Changes to a minibinder against an NAD(P)-dependent oxidoreductase

The target was an NAD(P)-dependent oxidoreductase from Pseudomonadota, possibly a single domain of the protein.

Target sequence: MNQQIKAGVIGLGAMGAPMALNLARKKLLQSVWNRSPGPARSVAAETGVSVASSPAHLARQCPVVLTCVSADSDLLEVIEQLLPGLQAGSVVLDTSTVSPATAQRANDSIQRAGGSFVDAPVSGGVEGAIHGRLSVMAGGDPADIERIRPVLEAISASVTHMGPVGSGQATKAVNQVIVGGIAEAVCEALALGEKLNLPSERLLQVLGAGAAGSWFLEHRGQSMLEDRFEKGFKLSLLLKDLRIIKSLARELDISMRVVEQAIDDYQELVDAGYGDNDISGLISLKRKPATEAG

The binder was an 84-residue miniprotein.

Starting sequence: RRDDDDDDDLADLFANFDDDDLDNDELRELFRALLSYFEANYDDDDDDDFDDEERYQLIILLVRIDARLEDNDDRRRRRRRRRR

Modelled complex:
Amino acid sequence: MNQQIKAGVIGLGAMGAPMALNLARKKLLQSVWNRSPGPARSVAAETGVSVASSPAHLARQCPVVLTCVSADSDLLEVIEQLLPGLQAGSVVLDTSTVSPATAQRANDSIQRAGGSFVDAPVSGGVEGAIHGRLSVMAGGDPADIERIRPVLEAISASVTHMGPVGSGQATKAVNQVIVGGIAEAVCEALALGEKLNLPSERLLQVLGAGAAGSWFLEHRGQSMLEDRFEKGFKLSLLLKDLRIIKSLARELDISMRVVEQAIDDYQELVDAGYGDNDISGLISLKRKPATEAG
Amino acid sequence: RRDDDDDDDLADLFANFDDDDLDNDELRELFRALLSYFEANYDDDDDDDFDDEERYQLIILLVRIDARLEDNDDRRRRRRRRRR
């Protein structure tokens, strides 16, 4: 008889809370913890699981510790706090988006304590997390990934192993280069189309049918042309990701001109107070007359 | 104008969700409305614009709606596979 592997979840934000709830739907959730106690109480009331008193307390109970936090420093702080409770053979599964260097530091700390670390950033947004159908890009030992596969499958539609620890975060970084480039190209092109008085609906249809098509054009094209920038993927978060990429590119001696342009443009939007808008809000900058750009 | 019932009636929606009166089209419409409301009014870096409890009740409700839609789709697939 095999024991079912159960997980604790540390970090119950917009992504972590649905992950915890979906683990509970599969009877894989053991415990939760959050820096602010309200979210943990809410998830516990819904699921019947315990709220841990600390990350260390959670780590003592849970053979898998899923972390979902916002920044590199948040992850390193949570790792430090969970280490005193970490059990030998436990797996720390980090679904946060952090730099590959931070993933390596986390791995070094976890391995010194006798555990295993898997960096597993995700794509799919809050909606994907709610559906339990995220795309997981994983770095780590294949044996560790196989051991925790039921936990991964509770939150995801796909799990792709990209290599050793850090490979998941590196894959996410490559993805964000493309996201930034697509947003730049699409927003600029649609602003041009507006200035040329092209019919909007036919333009989007024609562009979507060929090589110029993209998920971003399909799902944001109409709303951009209607001046709707509902929150989906905050442009301030993309800016954070692009800055991580710039630092990585400098380290690797690679020229990242598309990334640098995207950083400049998105920084301007953040400075103007639009950091909480979707990344498609970039079209507002592209519509500005060149004499006002500065 | 936005539908004021969504803002003021989250507790009512939560309490009444297990009612079998909603069909799949109504559930999908409710999911889209609540998700759109969440994304328009909420982010990970909380300030005081939205009650923390209401934020997490909304996430919980979205997951409950998704679970019910999945269960309904499974039952429909099983009926079709049996023929007749």

The site included a largely nonpolar surface formed by target Ala17, Pro18, Leu21, Val126 and Ile130, bordered by Arg25, Glu46, Glu127, His131 and a loop carrying Lys231 and Lys234. The binder met it with its second and third helices. All structures and binding outcomes here were computed, and none was measured. Each variant was compared with the parent sequence, meaning the best design up to that point.

1. Asp52→Glu was predicted to leave the target held about equally tightly. Asp52, in the binder's third helix, had no stable contact, whereas the longer glutamate reached target Pro39. Binder Asp43 meanwhile stopped packing against target Lys234. The starting sequence remained the parent.

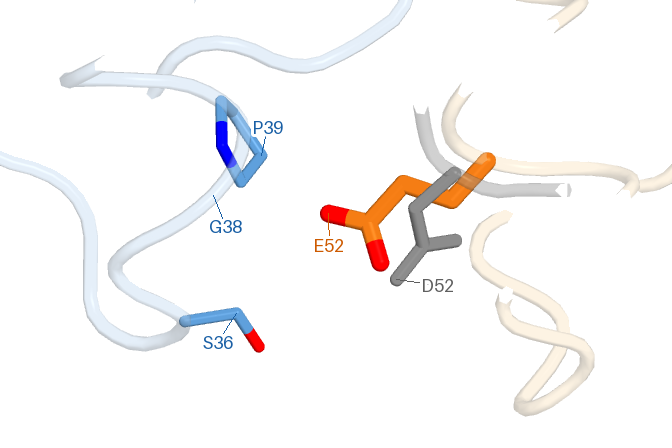
Asp52→Glu near target Ser36, Gly38 and Pro39, with the old side chain gray, the new one orange and target residues blue. These views use one predicted model apiece and draw its polar contacts as dashes; only those that persist from model to model count as bonds in the text.

2. With Phe31→Met + Asp44→Ala + Arg55→Ser + Asp66→Pro, the complex was expected to form less readily. Phe31 had rested on target Ile130 and His131, but methionine kept only His131. Pro66 lost the aspartate's salt bridge to target Arg25 and hydrogen bond to His131, and proline may also have strained the third helix. Positions 44 and 55 had only grazed the target. No single change could be blamed, and the set was dropped.

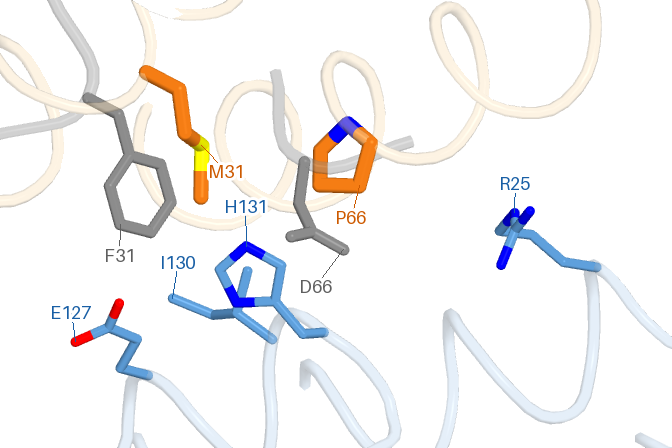
Phe31→Met and Asp66→Pro with target Arg25, Glu127, Ile130 and His131.

3. Arg64→Tyr was examined, and predicted binding was diminished. The arginine, in the third helix, had formed a salt bridge with target Glu46, while the uncharged tyrosine found no lasting partner. Losing that pair probably explained the decline, despite a new bridge from binder Arg32 to target Glu127. Arg64 was retained.

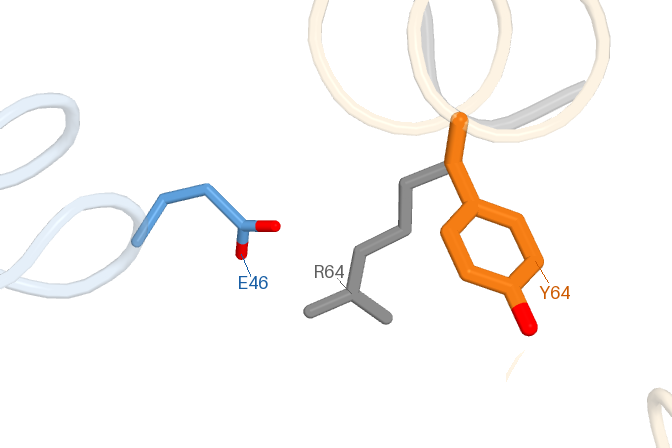
Arg64→Tyr beside target Glu46.

4. Modelling Glu70→Asp suggested unchanged binding. Both acids formed a salt bridge with target Arg25, so this third-helix position apparently tolerated a shorter side chain of the same charge. The parent kept Glu70.

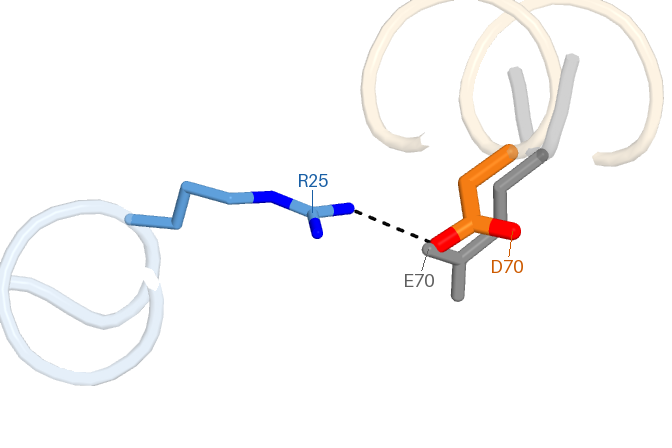
Glu70→Asp beside target Arg25.

5. With Phe14→Val, the target was expected to be held about as tightly as before. Neither residue, in the binder's first helix, made steady contact with the target. Binder Tyr56 picked up a contact with target Ser42, without evident benefit, and the change was not kept.

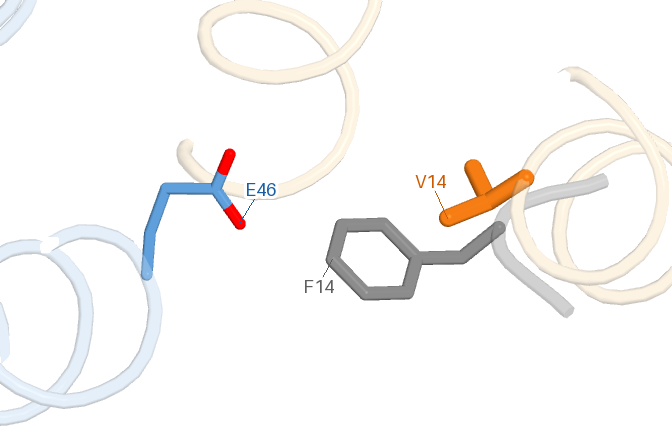
Phe14→Val, with target Glu46 drawn.

6. After Leu35→Phe, the complex was predicted to form more readily. Leucine, in the second helix, had packed against target Glu127, and phenylalanine reached Ile130 as well. The larger ring probably buried more of this nonpolar patch. The variant became the parent sequence.

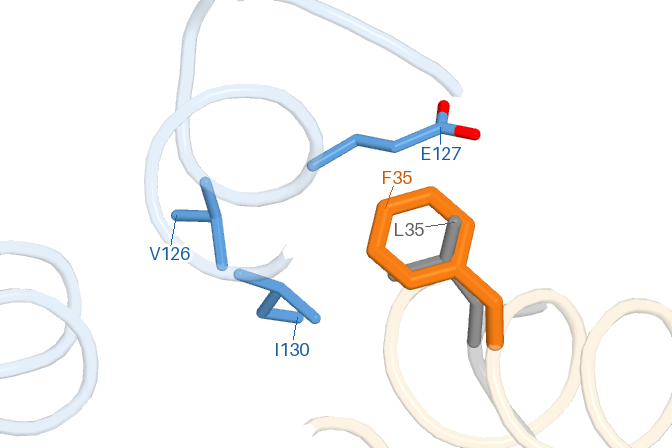
Leu35→Phe with target Val126, Glu127 and Ile130.

7. Gln57→Ala left computed binding essentially unaffected. Although position 57 lay in the third helix, neither side chain engaged the target. A salt bridge appeared between binder Asp44 and target Lys234, but the parent sequence stood.

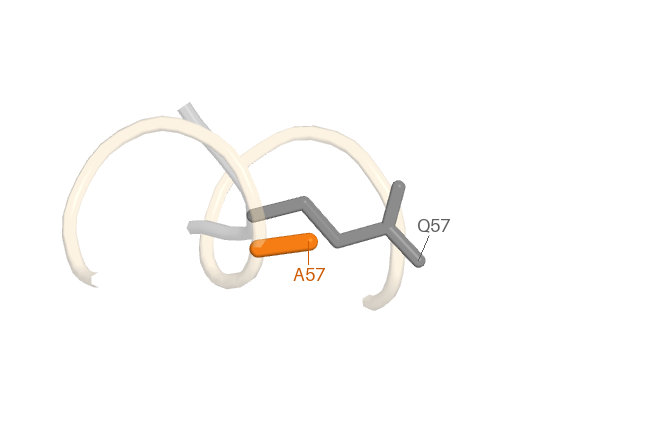
Gln57→Ala, with no target residue close enough to be drawn.

8. The model of Asp66→Ala suggested unchanged binding. Alanine still lay against target His131 but gave up both the hydrogen bond to it and the salt bridge to Arg25. These polar contacts seemed dispensable, perhaps because water competes well for such groups. Asp66 stayed in the parent.

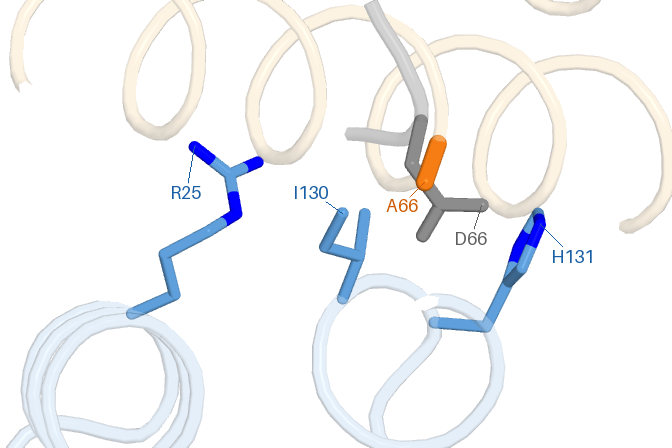
Asp66→Ala with target Arg25, Ile130 and His131.

9. Arg76→Glu was predicted to hold the target about equally tightly. The charge reversal lay far along the third helix, where neither residue had a stable target contact. It was not carried forward.

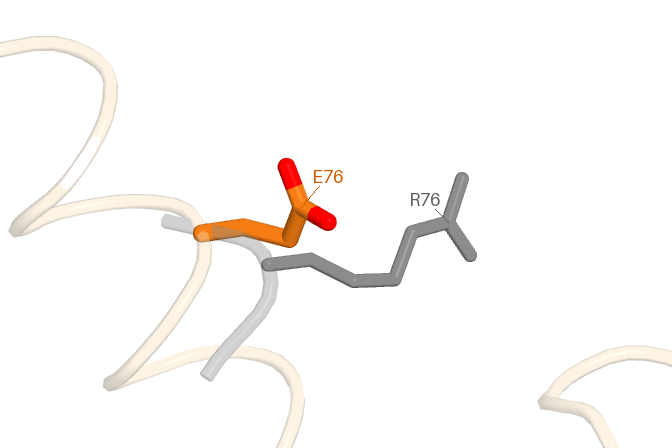
Arg76→Glu, with no target residue near enough to be shown.

10. With Ile60→Tyr, the complex was expected to form less readily. Both side chains packed from the third helix against target Leu21 and Glu46, and binder Asp45 and Asp46 gained polar contacts elsewhere, so the contacts did not explain the decline. The bulky ring may have fitted less well than the compact isoleucine, which was retained.

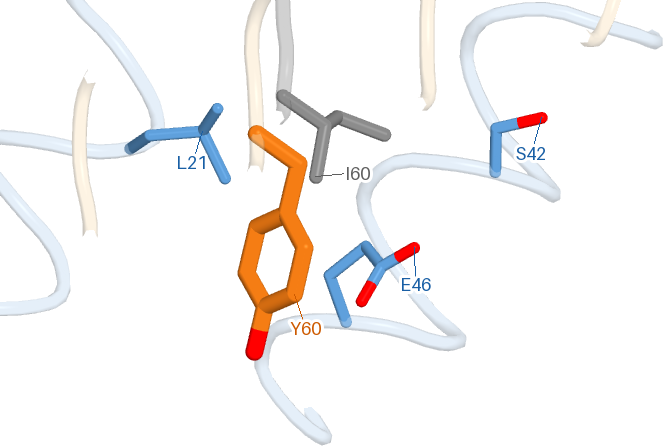
Ile60→Tyr with target Leu21, Ser42 and Glu46.

11. Phe35→Leu + Glu39→Leu + Tyr56→Ala + Val63→Ile had little net effect on predicted binding. Position 35 lost target Ile130, and Ala56 kept Pro39 but lost Ala17 and the tyrosine's hydrogen bond to the Leu12 backbone. Leu39 packed against target Lys231, which the glutamate had only brushed, while Ile63 kept the valine's partners, Pro18, Leu21 and Ile130. The binder also shifted, bringing its Phe38 onto target Ala14 and its Asp52 onto Ser36 and Pro39. Gains may have offset losses, and the parent was unchanged.

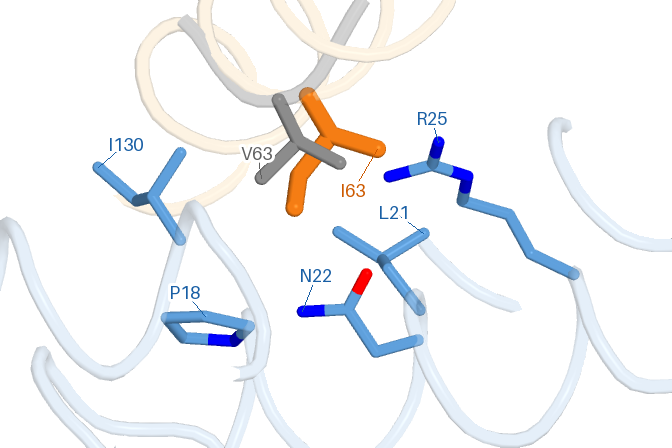
Val63→Ile with target Pro18, Leu21, Asn22, Arg25 and Ile130.

12. Modelling Phe35→Ser + Tyr56→Trp + Arg64→Lys + Ala67→Ile suggested far poorer binding. The small, polar serine lost both target Glu127 and Ile130. Trp56 spread over target Leu12, Gly13, Ala17, Pro39 and Ser42 but lacked the backbone hydrogen bond. Lys64 preserved the bridge to target Glu46, and Ile67 lay against Arg25 as alanine had. Binder Asp71 replaced Asp66 in pairing with Arg25, and Glu70 lost a bridge to target Lys26. Stripping position 35 was a plausible cause, though it was not isolated, and all four changes were dropped.

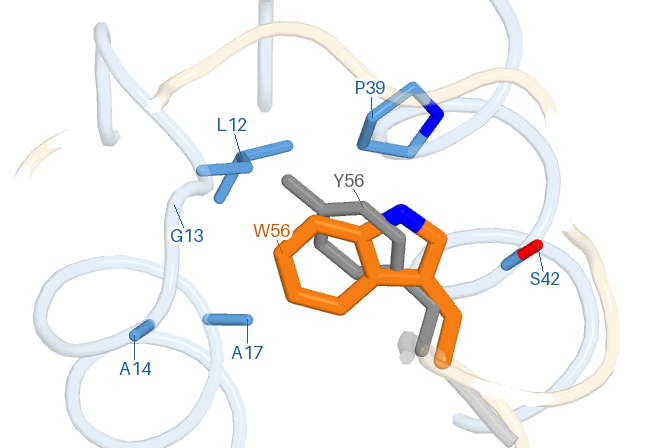
Tyr56→Trp with target Leu12, Gly13, Ala14, Ala17, Pro39 and Ser42.

13. With Tyr42→Glu, the target was expected to be held about as tightly. The tyrosine, in the second helix, had no steady contact, and glutamate only grazed target Lys234 without forming a salt bridge. The parent kept Tyr42.

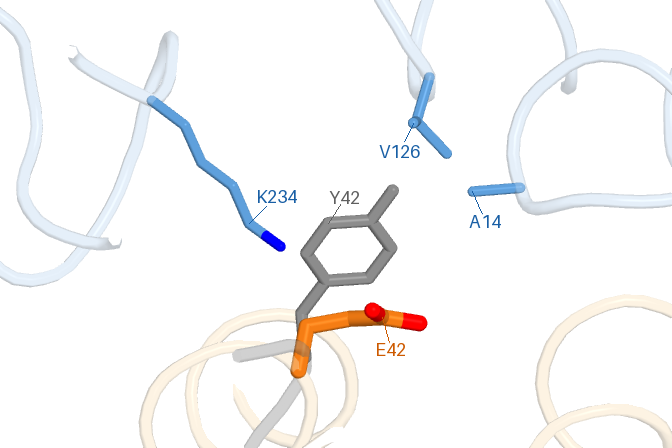
Tyr42→Glu near target Ala14, Val126 and Lys234.

14. After Asp43→Arg + Tyr56→Met + Ile59→Leu + Ala67→Tyr, the complex was predicted to form about as readily. Arg43 lost the salt bridge to target Lys234, but binder Asp44 took it over, possibly compensating. Met56 packed on target Ala17, Pro39 and Ser42 without the hydrogen bond to Leu12. Leu59 traded the isoleucine's packing on target Pro18 for glancing contacts, and Tyr67 stayed against Arg25. None of these changes was kept.

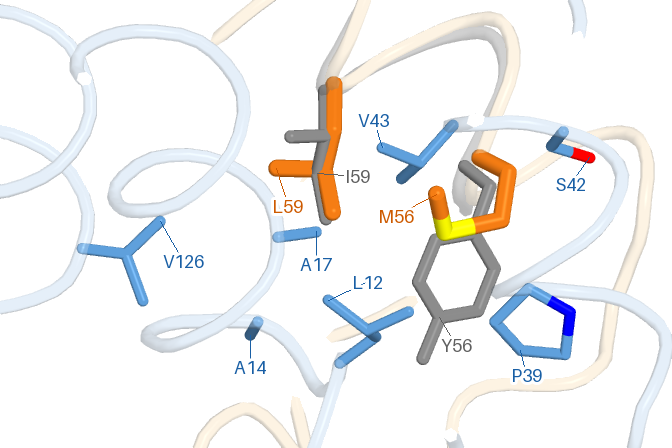
Tyr56→Met and Ile59→Leu with target Leu12, Ala14, Ala17, Pro39, Ser42 and Val126.

15. Phe31→Trp was examined, and computed binding was largely unaffected. The larger ring, in the second helix, added target Glu127 to Ile130 and His131, while binder Asp66 lost its bridge to Arg25. Either aromatic residue appeared to suit this surface, and Phe31 was retained.

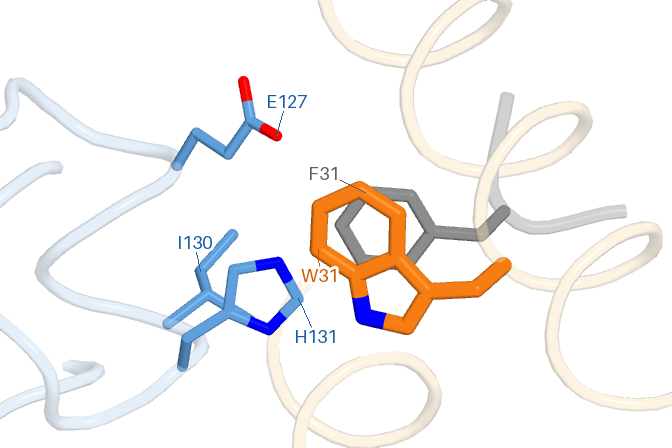
Phe31→Trp with target Glu127, Ile130 and His131.

16. The model of Asp7→Leu + Asp43→Gly + Asp52→Glu + Asp66→Ala suggested better binding. Position 7, in a loop, stayed clear of the target. Gly43 gave up the salt bridge to target Lys234, Glu52 reached Pro39, and Ala66 packed against Ile130 and His131 in place of the aspartate's polar contacts. The binder shifted, so that its Phe35 took over target Val126 from Phe38, and its Asp45 met target Gly13 and hydrogen-bonded to the Ala14 backbone. Glycine may have let the loop after the second helix settle differently. However, no change could be credited individually, and those at 52 and 66 had each been neutral alone on earlier parents. This variant became the parent sequence.

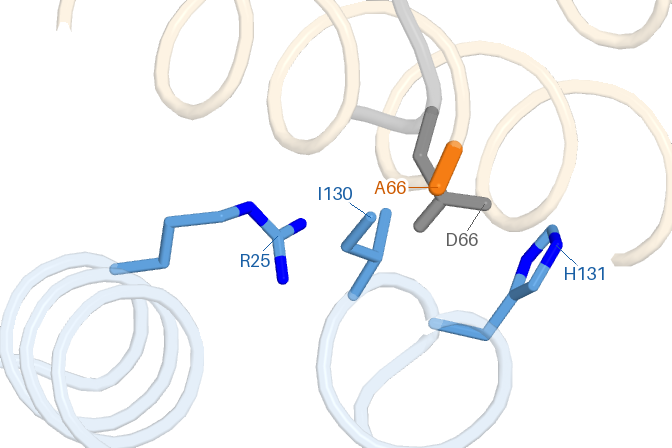
Asp66→Ala with target Arg25, Ile130 and His131.

17. With Asp45→Ser + Tyr56→Met + Leu62→Phe + Ala67→Glu, the target was predicted to be held more weakly. Ser45 left target Gly13 and Ala14, Met56 lacked the hydrogen bond to Leu12, and binder Asp46 lost a salt bridge to target Lys234. Phe62 kept the leucine's contact with target Ile130, although binder Ala66 lost its own. A new bridge from Glu67 to target Arg25 was evidently not enough. Since Met56 had been tolerated in variant 14, the disturbed loop was a plausible but untested cause. The set was dropped.

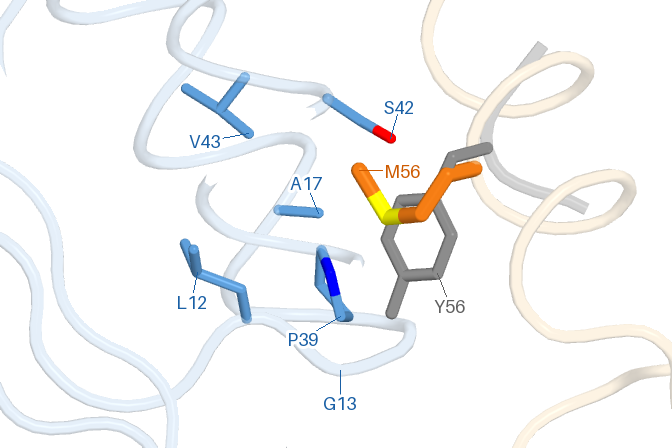
Tyr56→Met with target Leu12, Gly13, Ala17, Pro39, Ser42 and Val43.

The best design overall was variant 16, carrying Asp7→Leu + Leu35→Phe + Asp43→Gly + Asp52→Glu + Asp66→Ala. It was predicted to bind better than the starting design, and its interface was modelled with confidence.

Final sequence: RRDDDDLDDLADLFANFDDDDLDNDELRELFRALFSYFEANYGDDDDDDFDEEERYQLIILLVRIAARLEDNDDRRRRRRRRRR

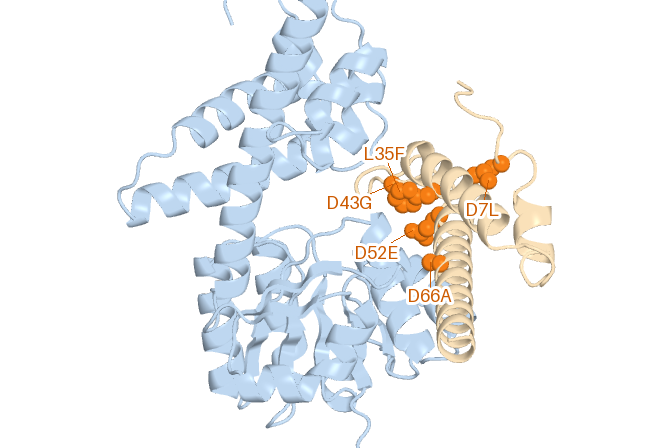
The whole final complex, with the target pale blue, the binder pale orange and side chains that differ from the start as orange spheres.

The predictions favored aromatic residues at binder positions 31 and 35, covering target Val126, Glu127, Ile130 and His131, with Phe35 the only change that helped on its own. Aliphatic side chains at 59, 60, 62 and 63 covered target Ala17, Pro18, Leu21 and Ile130, and a positive charge at 64 paired with Glu46. In the best model, the binder's acidic loop at 44 to 46 engaged target Lys234 and the Ala14 backbone. Tyr56 hydrogen-bonded to the target's Leu12 backbone, though smaller residues were tolerated there in some combinations, and alanine sufficed at 66. The predictions argued against tyrosine at 60 or 64 and, less certainly because they came with other changes, against serine at 35 or 45 and proline at 66.